# Nanobody mutants against an N-acetylmuramoyl-L-alanine amidase

The target is an N-acetylmuramoyl-L-alanine amidase from a candidate division TA06 bacterium.

Target sequence: MKTKWIKSPNCDERECECISMIVIHYTALSLSETIKRFKDKNSEASAHYIIDRDGSITQMVKDEKKAWHAGESEFEGKSHVNGFSIGIELVNWGPLRKKGGRFYTWKNDWSEPYDGETPVISKDGCWQPFSEEQYESLVQLMKTLLRRYPSITRERIKGHCDLCVPRGRKIDPGDAFDWGKVLGAVFT

Starting nanobody, numbered sequentially: QVQLQESGGGLVQAGGSLRLSCAASGRTFSLVYMGWFRQAPGKEREFVATVNWIVGVPVYADFVKGRFTLSRDNAKNMVYLQMNSLKPEDTAVYYCGAAPAELDPIRPRHYDYWGQGTQVTVSS

Backbone model:
């Protein structure tokens, strides 16, 4: 598994040395926009890994350092999930707007309809699907991380939406993310 | 360019109710979040409630959950904050904010557009 390294300044030391969670995000941005945001110290945001639509992986924070991806967060009574987690960002627009039989990203101009893959429709909205290349790379990365950090169990692999405080503050990775596919492949 | 106009503030006794409204105009289709913040004198602007404009999921600060209900009318580009069981501690200027980017929606600095504010005063 090959990764590109591009350092983010938005990191610091972990209080807890034990890495025990993986948190899945979508970027709502292109790869280049995400890298630009995570290199900008004023954004106060970063993640350990970004997985682009073609499956390419960019690492921006070393595993041993705290990335700033989860914000206000809590798992099983423990706050500050950044401190004990790996943040993985999948390049994906997240939810899509629907107007006149067309779909649009949040960055749309109505002259620029979404021209990607057929959206996934759920009760909560319309969503850009994740690519097969993204799922393949994510599974490989997660298998590597589980070997390195055996405290990461199936129950400690979560979406940002599952951890954010208050609940609802973040909705990623959204209804297009196929948890069964990923967890099934990782734990076989 | 988005313009926001709040209304519905006023004086109310403790235990009472108010309904705040915010009307958005301009390039409103570009908004990702629209919601409410409040500021008491000498304090920082704090998050109250917001809604993801695309999926319609509201989120509330812990201190107002259960007392306040945020709703929206997409056709009119409006958000509403129904405030019940008001306490003197709720006294503040309430600002409508709108965010055109997919950033953490509880942080005031992530909102590019603000109304002028509406005063809510809760007397004991």
């Amino acid at each position: 598994m090959k990764t590109k390294w591009i350092k983010s300044p938005n990191c610091d030391e972990r209080e807890c040395e034990c890495i025990s969670m993986i948190v899945i995000h979508y970027t709502a941005l292109s790869l280049s926009e995400t890298i630009k945001r995570f290199k900008d110290k004023n954004s106060e945001a970063s993640a350990h890994y970004i997985i682009d639509r073609d499956g390419s992986i960019t690492q921006m924070v070393k595993d041993e350092k705290k990335a700033w991806h989860a914000g206000e967060s809590e798992f099983e009574g423990k706050s500050h999930v950044n401190g004990f987690s790996i943040g993985i960002e999948l390049v994906n627009w997240g939810p899509l707007r629907k107007k006149g039989g067309r779909f649009y990203t949040w960055k749309n101009d109505w002259s620029e309809p979404y021209d990607g893959e057929t959206p996934v429709i759920s009760k909560d909205g319309c969503w850009q699907p994740f690519s097969e290349e993204q799922y393949e790379s994510l599974v490989q990365l997660m298998k590597t991380l589980l070997r390195r950090y055996p405290s990461i169990t199936r129950e400690r692999i979560k979406g940002h939406c599952d951890l954010c405080v208050p609940r609802g503050r973040k909705i990623d990775p959204g209804d297009a993310f196929d948890w069964g596919k990923v967890l099934g492949a990782v734990f076989t | 360019q988005v313009q926001l106009q709040e209304s519905g503030g006023g004086l109310v006794q403790a235990g009472g109710s108010l309904r705040l409204s915010c009307a958005a105009s301009g390039r409103t289709f570009s908004l990702v979040y629209m919601g409410w913040f409040r500021q008491a004198p000498g304090k920082e602007r704090e998050f109250v409630a917001t809604v993801n404009w695309i999926v319609g999921v509201p989120v509330y600060a812990d201190f107002v959950k259960g007392r306040f209900t945020l709703s929206r009318d997409n056709a009119k580009n409006m958000v509403y904050l129904q405030m019940n069981s008001l306490k003197p501690e709720d006294t503040a200027v309430y600002y409508c904010g709108a965010a055109p980017a997919e950033l953490d929606p509880i942080r005031p600095r992530h909102y590019d557009y603000w109304g002028q504010g509406t005063q809510v005063t809760v007397s004991s």

All structures and binding outcomes here come from computation, not experiment.

1. Leu31 to Gly and Leu103 to Ile: predicted binding deteriorates versus the starting design, our running best. In CDR1, positions 31 and 29 lose their backbone hydrogen bonds to target Arg97, perhaps because glycine loosens the loop. In CDR3, Ile103 gains a backbone bond to target Lys170 and Glu102 a salt bridge to it, apparently too little compensation.

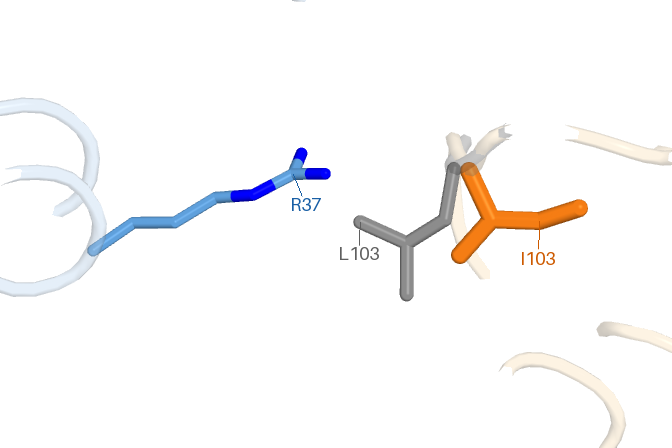
Leu103 to Ile near target Arg37, with the old side chain gray, the new one orange and target residues blue. In every panel, a dashed line is a polar contact in that particular model; a bond that most other predictions lack is treated as absent in the text.

2. The way I read the prediction, Val55 to Pro with Pro100 to Val and Arg109 to Ser is a large loss for binding. The mutant cannot be placed reliably on the target. Val55, in CDR2, had nestled against target Pro95, Trp127 and Ile171, while the other two made only glancing contacts. Proline may distort CDR2, although moving it out of CDR3 could matter too.

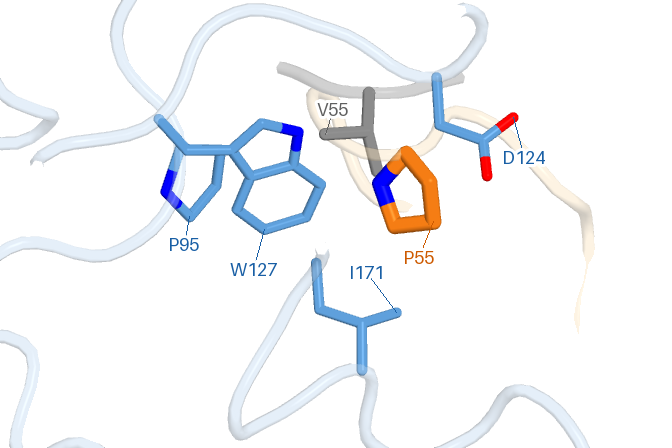
Val55 to Pro, overlaid on the earlier pose, with target Pro95, Trp127 and Ile171.

3. The Asp104 to Phe, Arg107 to Ser mutant is predicted to bind far less avidly than the running best. No convincing complex emerges. Binder Arg107 had no stable contact, but Asp104 formed a salt bridge with target Arg169. Phenylalanine cannot supply that charge, making it the likelier culprit.

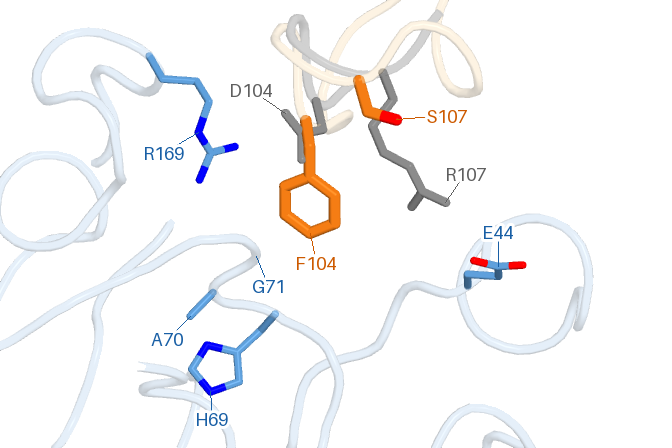
Asp104 to Phe and Arg107 to Ser, with target Glu44 and Arg169.

4. Predicted binding after Val59 to Asp, Pro100 to Tyr and Asp104 to Val: sharply reduced, with no dependable placement. The salt-bridging carboxylate is removed again. Val59 had also rested on target Pro166, Gly168 and Arg169, where aspartate may be costly to bury, and tyrosine adds bulk where Pro100 merely brushed target Trp106.

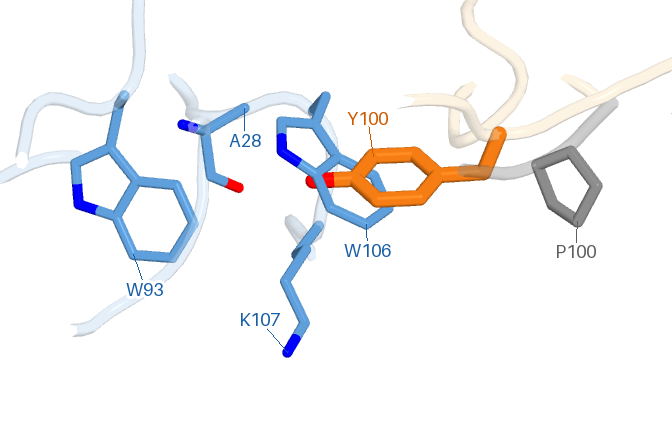
Pro100 to Tyr, overlaid on the earlier pose, with target Ala28 and Trp106.

5. Ile54 to Thr, Leu103 to Trp and Pro105 to Leu: modelled binding deteriorates badly, and the binding mode becomes uncertain. Ile54 had covered target Pro95, Arg97 and Trp106, a surface that smaller, polar threonine probably suits less well. The other replacements enlarge a marginal contact with target Arg37 and remove a proline lying against target Arg169.

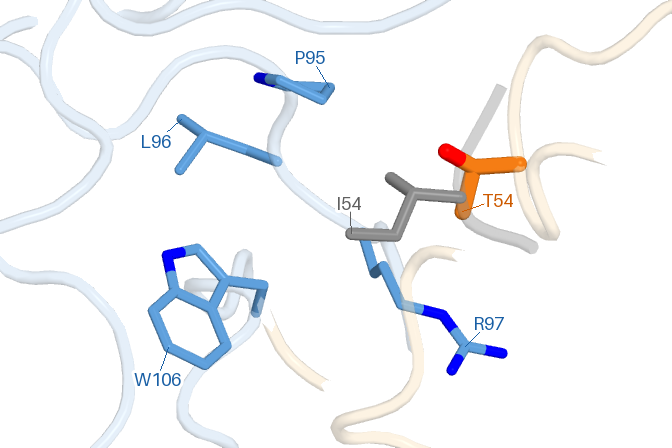
Ile54 to Thr, with target Pro95, Arg97 and Trp106.

6. As I see it, Leu31 to Val with Asp104 to Ala and Arg107 to Leu is a heavy predicted loss. There are no trustworthy new contacts to inspect. Even little alanine at 104 accompanies a collapse, suggesting that the missing charge opposite target Arg169 matters more than crowding. Branched Val31 might also disturb the backbone bond to target Arg97.

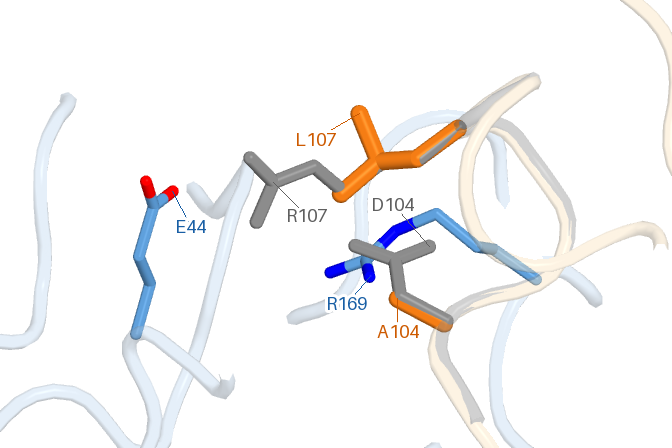
Asp104 to Ala and Arg107 to Leu, overlaid on the earlier pose, with target Glu44 and Arg169.

7. The mutant with Phe29 to Pro, Asp104 to Tyr and Arg107 to Asp is expected to bind much more weakly. It finds no settled position. Phe29 had touched target Trp110 and hydrogen-bonded to target Arg97 through its backbone, which proline would constrain. The new aspartate at 107 does not rescue a mutant lacking the one at 104.

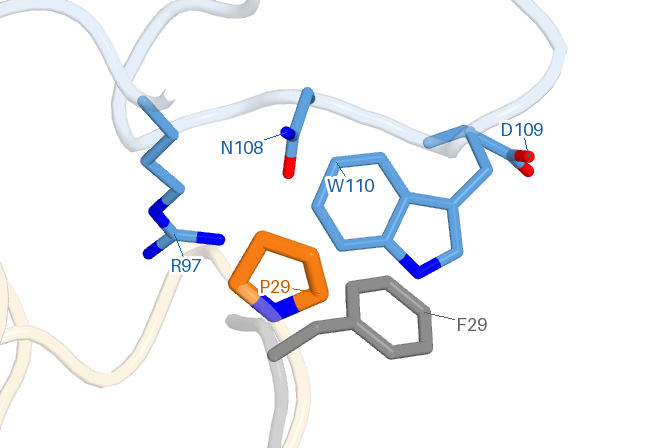
Phe29 to Pro, overlaid on the earlier pose, with target Arg97 and Trp110.

8. Computed binding after Phe29 to Leu and Ser30 to Asp: essentially unchanged. Both positions keep their backbone bonds to target Arg97, which need no particular side chain. Leu29 still meets target Trp110 and adds target Lys99, while Asp30 hydrogen-bonds to that tryptophan. The extra contacts bring no clear benefit, so the starting design remains the running best.

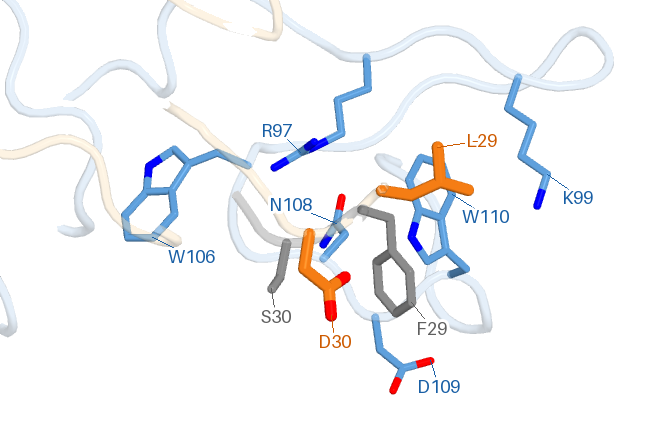
Phe29 to Leu and Ser30 to Asp, with target Arg97, Lys99 and Trp110.

9. Val55 to Tyr, Val59 to Trp and Pro100 to Leu: predicted binding falls steeply, leaving no credible arrangement of the complex. The valines had fitted against the target's Pro95 patch and Pro166–Arg169 loop, respectively. Large aromatic rings may overfill those sites, though losing the rigid Pro100 is another possible cause.

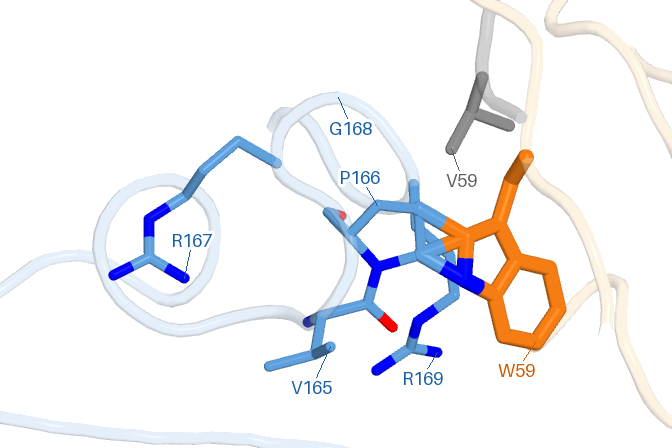
Val59 to Trp, with target Pro166, Gly168 and Arg169.

10. By my reading, Ser30 to Glu with Glu102 to Tyr is a predicted gain, and it becomes the running best. Glu102 had touched target Ala28 and Trp106. Tyr102 spans target Leu29, Arg37 and Trp106 and bonds to the arginine through its backbone. A ring plausibly suits these largely nonpolar surfaces better than a carboxylate. Meanwhile, binder positions 29 and 30 give up their bonds to target Arg97.

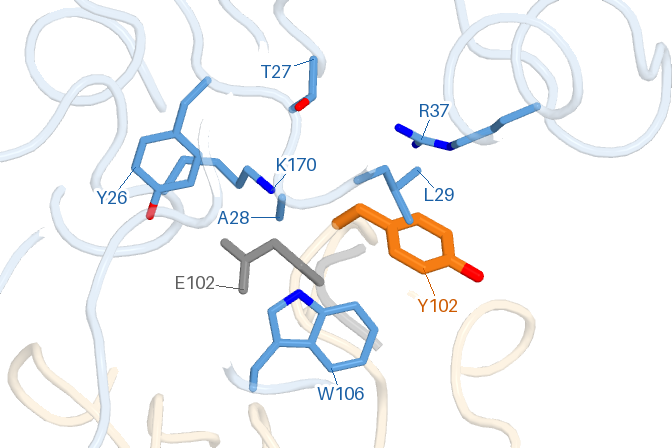
Glu102 to Tyr, with target Ala28, Leu29, Arg37 and Trp106.

11. The Phe29 to Tyr, Pro58 to Ile, Arg109 to Lys mutant is predicted to bind more avidly, and takes over as the running best. Tyr29 lies against target Asp109 and Trp110, and both it and Leu31 form backbone bonds to target Arg97. Lys109 preserves a salt bridge to target Glu44, while position 58 still makes no lasting contact. Reattaching CDR1 may outweigh Tyr102 losing its target Leu29 contact and Arg37 bond.

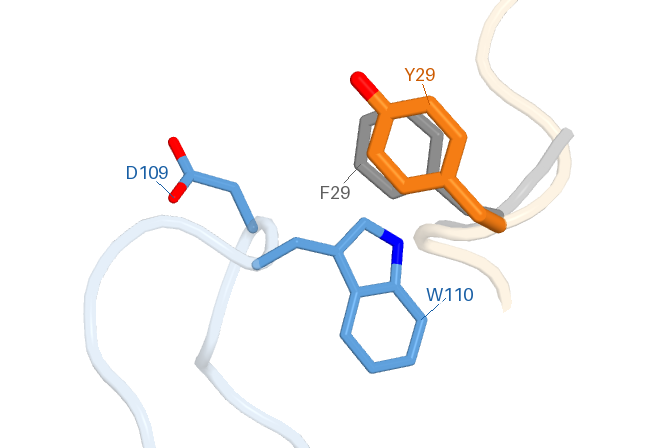
Phe29 to Tyr, with the old binder overlaid on the new pose, beside target Asp109 and Trp110.

12. Expected binding after Tyr29 to Glu, Ile54 to Gln and Leu103 to Tyr: greatly reduced. Gln54 keeps target Pro95 but loses Arg97 and Trp106, again suggesting that polar residues fit poorly here. Glu29 loses contact with target Asp109, possibly through charge repulsion. Tyr103 gains a backbone bond to target Lys170, but Leu31 loses its own to target Arg97.

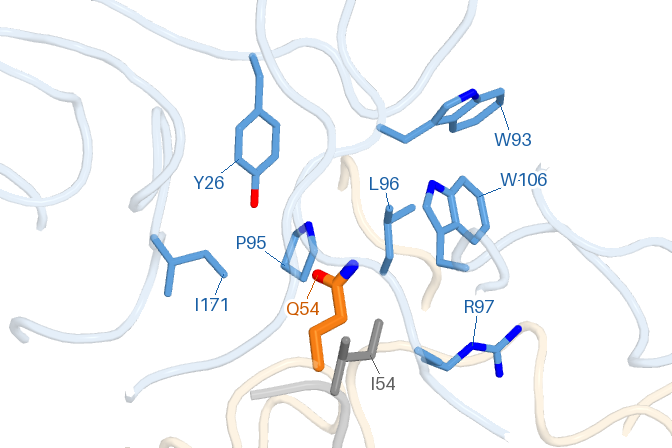
Ile54 to Gln, with target Pro95, Arg97 and Trp106.

13. Tyr29 to Gly, Trp53 to Leu and Ala101 to Pro: predicted binding improves, and all three pass into the running best. Gly29 bonds through its backbone to both target Arg97 and Asp109, perhaps because it allows a closer approach. Ala101 only grazed target Trp106, whereas Pro101 sits against it and target Ala28, with a backbone bond to target Lys170. Position 53 stays clear of the target. The credit cannot be divided among the three.

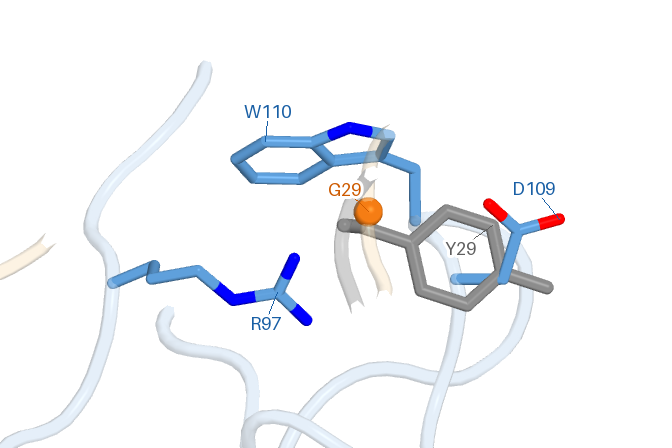
Tyr29 to Gly, with the old binder overlaid on the new pose, beside target Arg97, Asp109 and Trp110.

14. I take Gly29 to Asn with Val55 to Arg and Val57 to Tyr as a large predicted loss. Arg55 gains a salt bridge to target Asp124 but leaves target Pro95, and burying its charge beside target Trp127 and Ile171 may be expensive. Asn29 trades the bond to target Asp109 for one to target Asn108. Position 57 shifts from target Gly168 to Ile171.

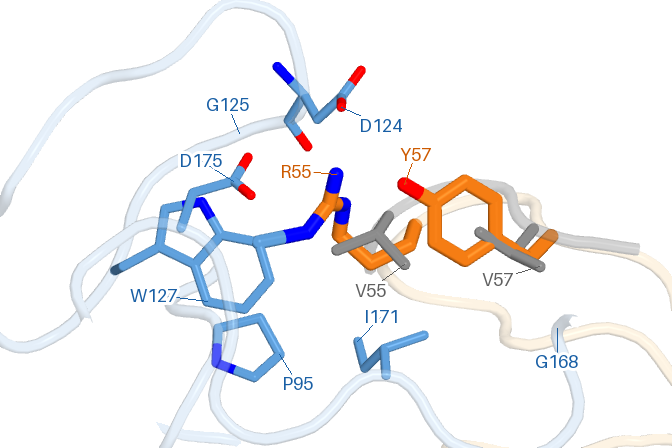
Val55 to Arg and Val57 to Tyr, with target Pro95, Asp124, Trp127, Gly168 and Ile171.

15. The mutant with Pro101 to Ile, Tyr102 to Trp and Ile106 to Trp is predicted to bind far less avidly. Its placement is unreliable. The original residues gripped the target around Ala28, Arg37 and Trp106 and, through binder Ile106, at Arg169. Enlarging all three may exceed the room available to CDR3.

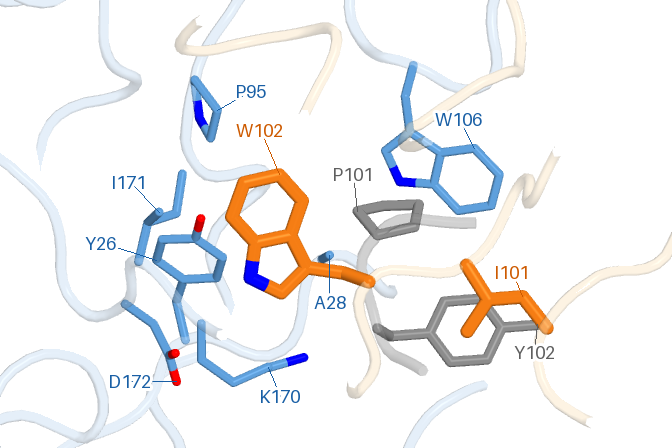
Pro101 to Ile and Tyr102 to Trp, overlaid on the earlier pose, with target Ala28, Trp106 and Lys170.

16. Modelled binding after Val57 to Pro and Tyr102 to Phe: reduced. Phe102 keeps the tyrosine's contacts, while Pro57 only skims target Gly168, which valine had pressed against. That points tentatively to position 57, although the contacts cannot rule out a role for the missing hydroxyl.

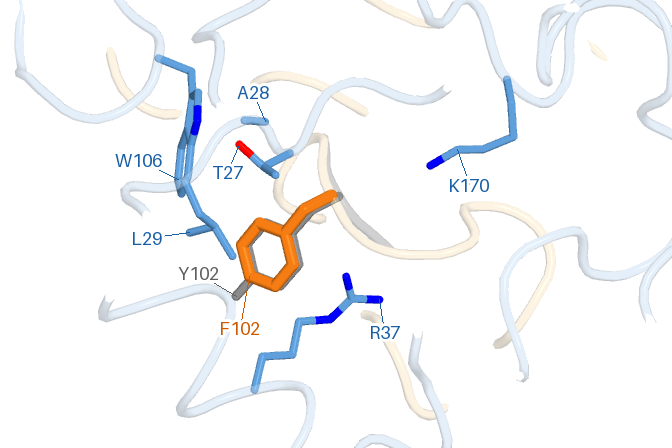
Tyr102 to Phe, with target Leu29, Arg37 and Trp106.

17. Gly29 to Asp and Val55 to Ile: predicted binding deteriorates versus the running best. Ile55 keeps valine's partners. Asp29 loses the backbone bond to target Asp109, and binder Arg27 loses its salt bridge to the same residue, which suggests repulsion between the two aspartates. Pro101 also loses its bond to target Lys170.

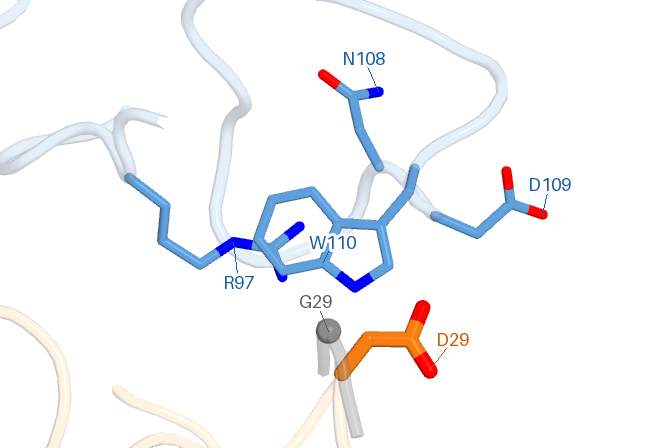
Gly29 to Asp, with target Arg97, Asp109 and Trp110.

The best design overall is mutant 13, predicted to bind far better than the start, with a confidently modelled interface. It carries Gly29, Glu30, Leu53, Ile58, Pro101, Tyr102 and Lys109.

Final sequence: QVQLQESGGGLVQAGGSLRLSCAASGRTGELVYMGWFRQAPGKEREFVATVNLIVGVIVYADFVKGRFTLSRDNAKNMVYLQMNSLKPEDTAVYYCGAAPPYLDPIRPKHYDYWGQGTQVTVSS

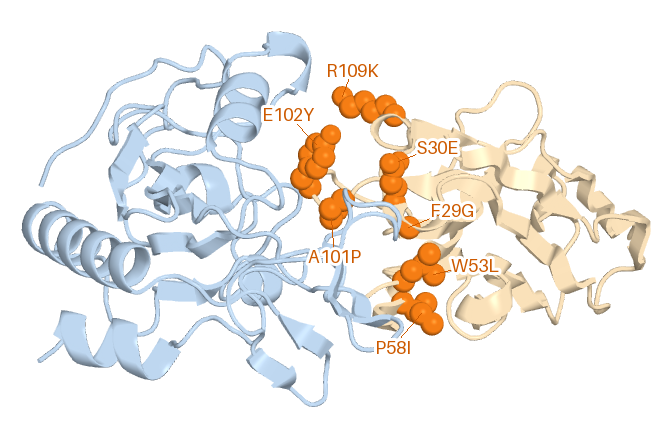
The final complex, with the target pale blue, the binder pale orange and side chains that differ from the start as orange spheres.

Every mutant combines replacements, so preferences at single positions remain inferences. In CDR1, the predictions favor backbone bonds to target Arg97 and Asp109, with glycine at binder position 29 and Arg27 supplying a salt bridge. In CDR2, they favor modest hydrophobic side chains: Ile54 and Val55 around target Pro95, and Val57 and Val59 along target Pro166 and Gly168.

In CDR3, they favor prolines at 100 and 101 against target Trp106, tyrosine at 102 beside target Leu29 and Arg37, and a positive charge at 109 facing target Glu44. Asp104 opposite target Arg169, supported by Pro105 and Ile106, looks especially worth keeping, since every mutant lacking it loses a reliable binding mode. The predictions argue against acidic residues at binder position 29, polar ones at 54, and bulk, charge or proline at 55.